Researcher: Which surface of the target, a DUF503 domain-containing protein from Pseudomonadota, does this 91-residue minibinder cover?

Target: MPFSRIDNLPEGTLDADVWVAVVSLHLPEAQSLKGRRALVHPIVERAAKAGFAAADLSKGDRWQRAELAFAAVGRPGSGLKDRLSLFVDDLSRDPRLALLDVALEER

Starting binder: SEEQKEKLKEIIKKLMEQTDDEDFRKILSNLLKDLESGKLSPEQVAQKVIRAIASFPENANFLEQLLALGVTFPNLKPEVKEVYKKILEEQ

The predicted pose of the binder on its target:
Amino acid sequence: MPFSRIDNLPEGTLDADVWVAVVSLHLPEAQSLKGRRALVHPIVERAAKAGFAAADLSKGDRWQRAELAFAAVGRPGSGLKDRLSLFVDDLSRDPRLALLDVALEER
Amino acid sequence: SEEQKEKLKEIIKKLMEQTDDEDFRKILSNLLKDLESGKLSPEQVAQKVIRAIASFPENANFLEQLLALGVTFPNLKPEVKEVYKKILEEQ
Repeated sequence: MPFSRIDNLPEGTLDADVWVAVVSLHLPEAQSLKGRRALVHPIVERAAKAGFAAADLSKGDRWQRAELAFAAVGRPGSGLKDRLSLFVDDLSRDPRLALLDVALEER
Repeated sequence: SEEQKEKLKEIIKKLMEQTDDEDFRKILSNLLKDLESGKLSPEQVAQKVIRAIASFPENANFLEQLLALGVTFPNLKPEVKEVYKKILEEQ
């Protein structure tokens, strides 16, 4: 394990919020795996600029589908969930993308 | 316009009722939320609906709603208008 287990943390003083969004997208114009990567790469870049970690979880030959994960860490009460939710919701503004599923979880 | 928005809501809801494809229904549900919130204009949503219909060709039973889309939105972007015409011919 990369760091020691913390037993009995002081109440409220060492907390960090971690939020993960998993997003399924339909890509109506994608005609190849290369086409999918060309649509996904700008999304990953936008996530990084917004301060989120991003991973392309897409698998197989289903090039009209993309699975993406985004993660953020921040102080409790910093609006982290809302910032992540807004980022994901804004993806629908791209005419080349359609949202299928969004799962937003605290970790 | 507000009239276009209301007609589009009805079109989307009917498409959701008519389809047996769960992914298509999810896409439509999310587009309905975008329309109701004002995040996307009625024209933007209509064009996404047309692209979605084209992506699910086994949903061939949408003639009534396709005609309603064309009447409600006569000024589609050229690339979307070509998609619309192709789908309509396949009905």

Modeller: It covers strand residues including H26, R65 and A98 to D101, the end of a helix around S92 and R93, and neighbouring loops, mainly using its own second and third helices. All structures and binding outcomes here are computed, not measured. Each mutant is compared with the parent, meaning the best design so far.

Researcher: The binder's loop residue F56 rests against target H26. What does F56R do to binding?

Modeller: Predicted binding becomes much weaker, and no reliable bound arrangement emerges. Arginine probably suits this spot poorly, replacing an aromatic contact with a positive charge near target R65.

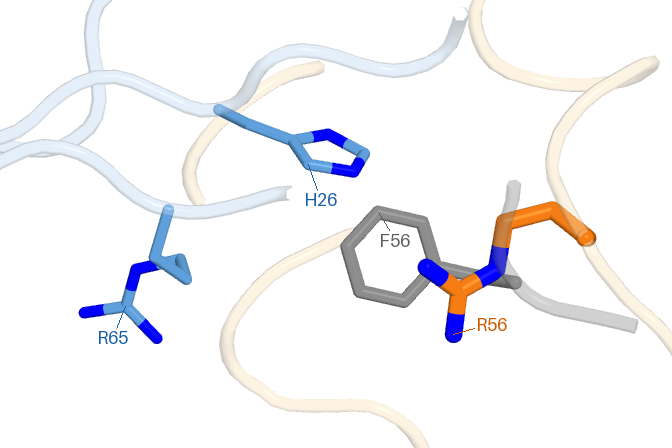
F56R near target H26 and R65, with the old side chain gray, the new one orange and target residues blue. Dashes in these pictures mark polar contacts in a single prediction; the text goes by what most predictions agree on, which may be fewer bonds.

Researcher: Binder I27, in helix 2, touches target H26, A98 and L100, while R51, in helix 3, forms a salt bridge with target E29. Would a mutant with I27L and R51K outcompete the parent?

Modeller: No, it is expected to lose. L27 keeps the same partners, and K51 keeps the bridge while adding target P28 and the P95 backbone. However, binder D23 and K26 both lose contact with target L100. That may be the cost, though this pair alone cannot show which swap is responsible.

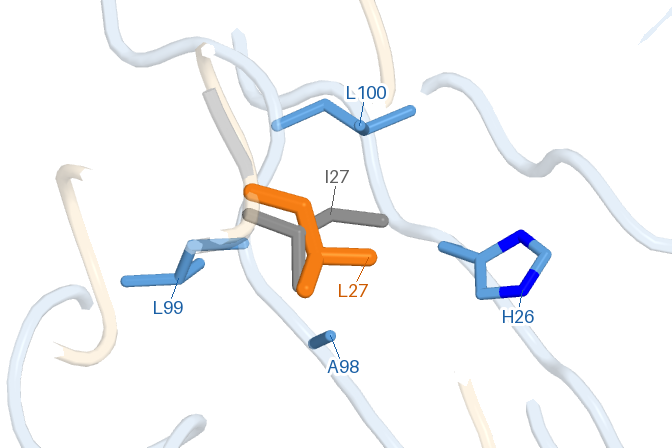
I27L beside target H26, A98, L99 and L100.

Researcher: I27V shortens that same isoleucine, and comes with P78E in helix 5, where the proline has no steady target contact. Should this pair be avoided?

Modeller: Not necessarily; it is predicted to be neutral, so the parent stays. V27 loses target H26 but holds A98 and L100, suggesting that a smaller branched side chain can suffice.

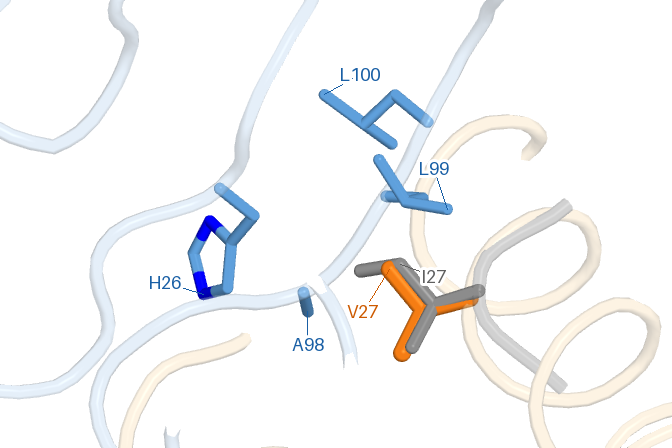
I27V beside target H26, A98, L99 and L100.

Researcher: Binder D23, in helix 2, forms salt bridges with target R62 and R65 and touches L100. Is binding better after D23L, or not?

Modeller: It is predicted to be far worse, with no dependable docking. Leucine cannot pair with the arginines, so the negative charge probably matters.

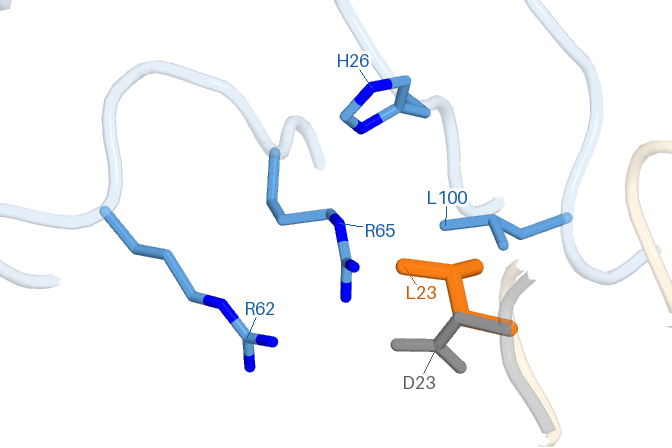
D23L overlaid on the parent's pose, with target H26, R62, R65 and L100.

Researcher: Back to binder R51 and its bridge to target E29. What consequence does R51K have alone?

Modeller: Modelled binding becomes stronger, and this mutant becomes the parent. K51 keeps the bridge, lies against target P28 and E29, and hydrogen-bonds to the P95 backbone. Binder K48 also gains contact with target P95, although K26 leaves target L100. Lysine seems to fit between these loops better, which points to I27L as the earlier pair's liability.

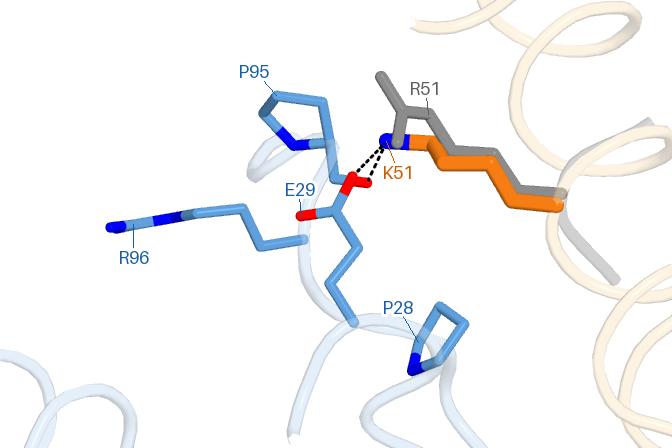
R51K among target P28, E29, P95 and R96.

Researcher: Binder V71, in helix 4, makes no lasting contact with the target. Would V71A outcompete the parent?

Modeller: Plausibly not; they are evenly matched in the predictions. Alanine makes no contact either, and the swap is not kept.

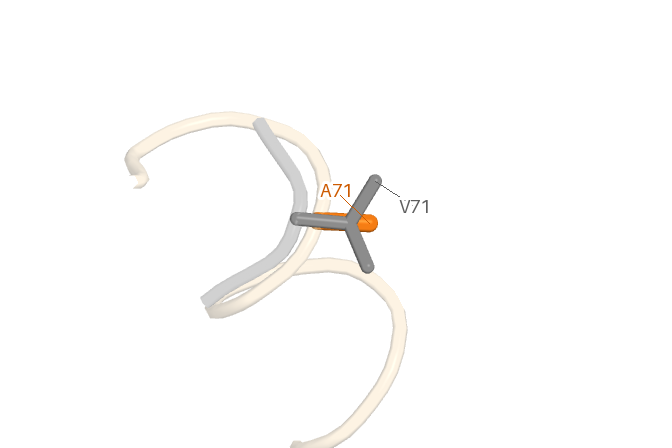
V71A, with no target residue close enough to draw.

Researcher: Binder K48, in helix 3, hydrogen-bonds to the backbone of target S92, D94 and L97 and touches P95. Should K48Q be avoided?

Modeller: Yes, predicted binding drops sharply, and the binder has no clear placement. Lysine's charged tip can serve several backbone carbonyls where the target helix ends, which neutral glutamine probably cannot match.

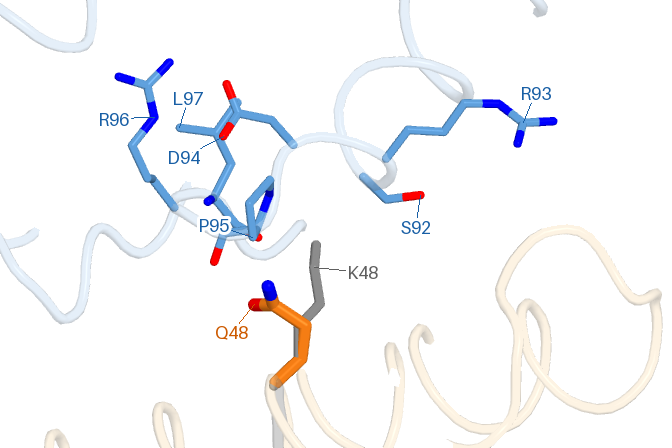
K48Q overlaid on the parent's pose, with target S92 through L97.

Researcher: Binder loop residue K39 hydrogen-bonds to target S92 and the D89 backbone. It also leans on target R93 and bonds to it through its own backbone. Is binding better after K39E?

Modeller: No, it is computed to be much worse. E39 forms a salt bridge with target R93 but sits near the negative D90, and binder K48 slips off target P95. Repulsion and lost hydrogen bonds likely outweigh the new bridge.

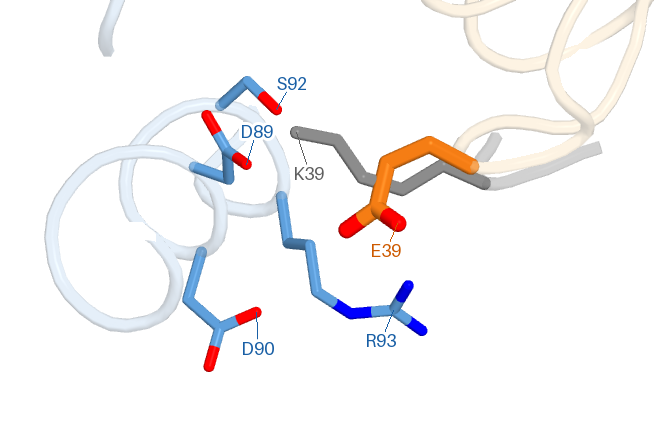
K39E beside target D89, D90, S92 and R93.

Researcher: In binder helix 2, K26 forms a salt bridge with target D101, and D34 hydrogen-bonds to target S92. What do K26M and D34N do together?

Modeller: Predicted binding becomes far weaker, leaving no trustworthy complex to inspect. Methionine cannot form the bridge, and asparagine may accept the hydrogen bond less well, but their effects cannot be separated.

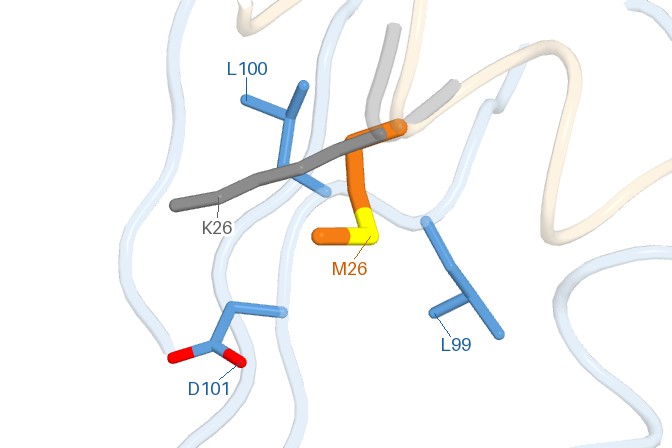
K26M near target L99, L100 and D101.

Researcher: Binder K48 holds the target backbone around D94, and K51 reaches target P28, E29 and P95. Would a mutant with K48R and K51R beat the parent?

Modeller: No, it is expected to lose heavily, and its position on the target is uncertain. K51R undoes the earlier gain, and arginine's broad, flat tip may fit poorly at position 48, though neither swap can take all the blame.

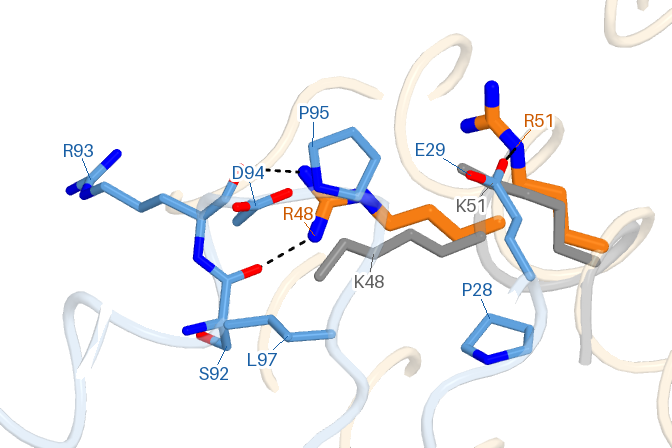
K48R and K51R with target P28, E29, S92 to P95, and L97.

Researcher: Binder N61, in helix 4, and I87, in helix 5, have no steady target partners. Should N61E with I87V be avoided?

Modeller: No, the pair boosts predicted binding, and both swaps join R51K in the parent. Neither new residue contacts the target steadily. Elsewhere, binder K26 regains target L100, and binder S55 shifts its packing from target H26 to P28. The effect may be indirect, and neither swap can be credited alone.

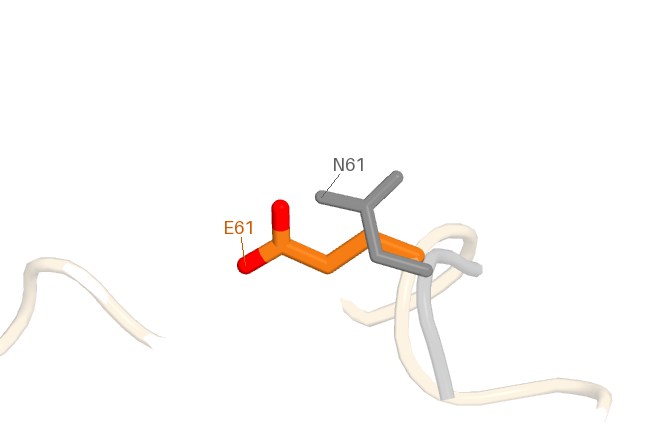
N61E, with no target residue near enough to show.

Researcher: Binder loop residue L40 lies against target R93. Is binding better after L40D, or not?

Modeller: It is far worse in the prediction, with no convincing bound structure. Although aspartate could attract arginine, this position probably needs a nonpolar surface against the arginine's long stem.

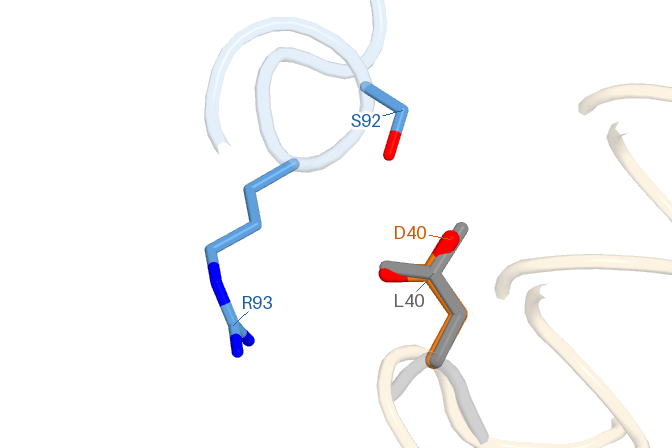
L40D overlaid on the parent's pose, with target S92 and R93.

Researcher: N75 and K77 sit in a binder loop without persistent target contacts. What consequence do N75A and K77Q have?

Modeller: Computed binding becomes weaker. The new residues also stay off the target, yet binder K48 and K51 both lose their contacts with target P95. A changed loop might shift helix 3, but that is tentative.

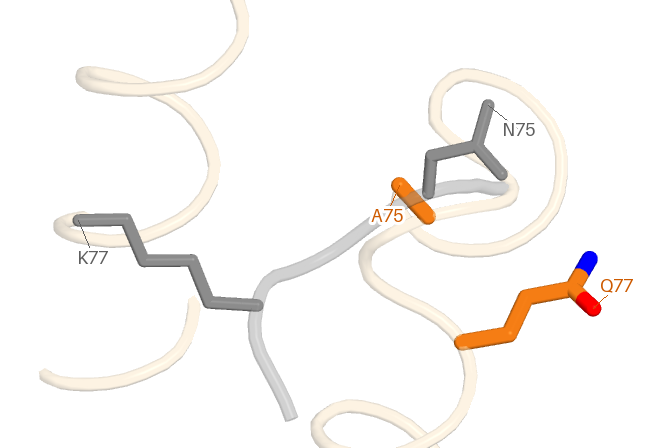
N75A and K77Q, with no target residue within drawing range.

Researcher: Binder E36, in helix 2, has no regular partner on the target. Would E36K outcompete the parent?

Modeller: No, it is predicted to lose. K36 gains no partner, and binder K51 loses its packing against target E29 while keeping the salt bridge. The contacts do not clearly explain the decline.

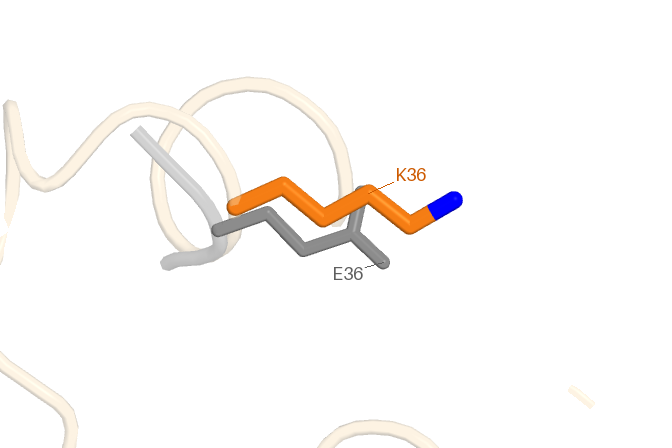
E36K, with no target residue close enough to appear.

Researcher: Binder loop residue S41 also lacks a steady target contact. Should S41T be avoided?

Modeller: Not necessarily; it is modelled as neutral and is not carried forward. T41 stays off the target, and binder K26 loses its contact with target L100, which suggests that contact is dispensable.

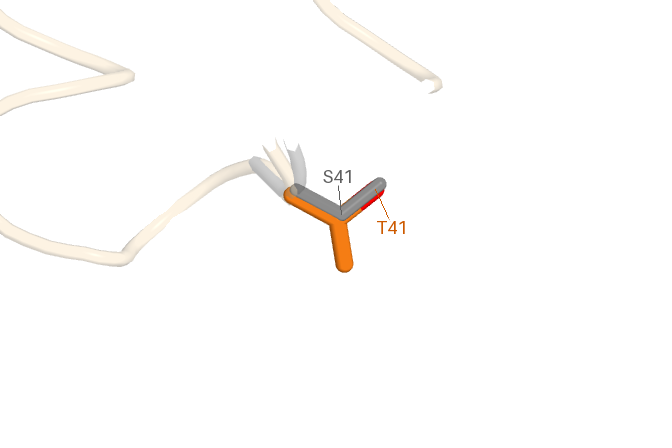
S41T, with no target residue near enough to draw.

Researcher: Neither S29, in binder helix 2, nor E89, in helix 5, engages the target. Is binding better after S29K and E89A?

Modeller: No better; predicted binding is about unchanged, and the parent stays. Neither replacement finds a target partner, which probably explains the tolerance.

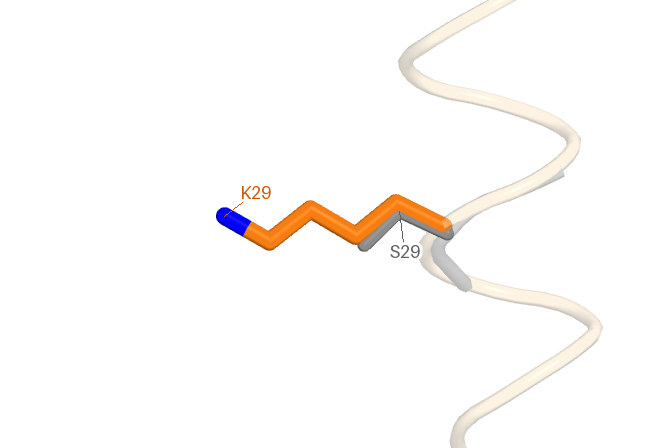
S29K, with no target residue close enough to show.

Researcher: Binder I27 still sits against target H26, A98 and L100. What does I27M do to binding?

Modeller: Predicted binding becomes much weaker, without a reliable placement. With valine tolerated and leucine apparently unfavorable, hydrophobicity alone seems insufficient. The site may prefer a compact side chain that branches next to the backbone, at the beta carbon.

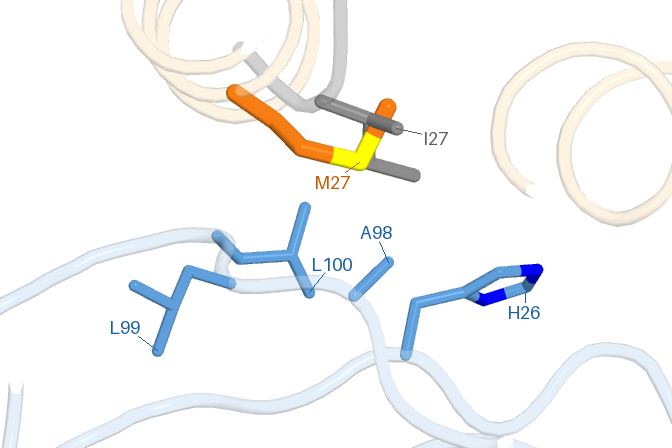
I27M overlaid on the parent's pose, with target H26, A98, L99 and L100.

Researcher: Which design comes out best overall?

Modeller: The one carrying R51K, N61E and I87V. It is predicted to bind far better than the starting binder, with moderate confidence in its interface.

Final binder: SEEQKEKLKEIIKKLMEQTDDEDFRKILSNLLKDLESGKLSPEQVAQKVIKAIASFPENAEFLEQLLALGVTFPNLKPEVKEVYKKVLEEQ

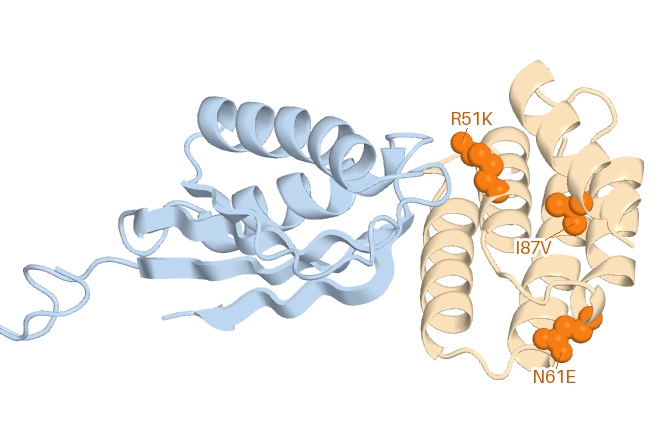
The final complex, with the target pale blue, the binder pale orange and the side chains changed by R51K, N61E and I87V as orange spheres.

Researcher: So what does this target want from a binder?

Modeller: The predictions favor lysines at binder positions 39, 48 and 51, bonding to the target backbone around the helix end and following loop, with K51 also pairing with target E29. They favor a negative charge at 23 facing target R62 and R65, a beta-branched hydrophobic residue at 27 over target A98 and L100, leucine at 40 against target R93, and phenylalanine over arginine at 56.

Binder K26 and D34, which meet target D101 and S92, are best kept, as are E61 and V87, though each pair is only assessed together. Binder N30 and S55 add hydrogen bonds to the target strands, but their importance is untested.

The predictions argue against acids at 39 or 40, glutamine and probably arginine at 48, leucine at 23, and methionine or probably leucine at 27. Positions outside the interface also need care, since E36K and the N75A and K77Q pair both lower expected binding.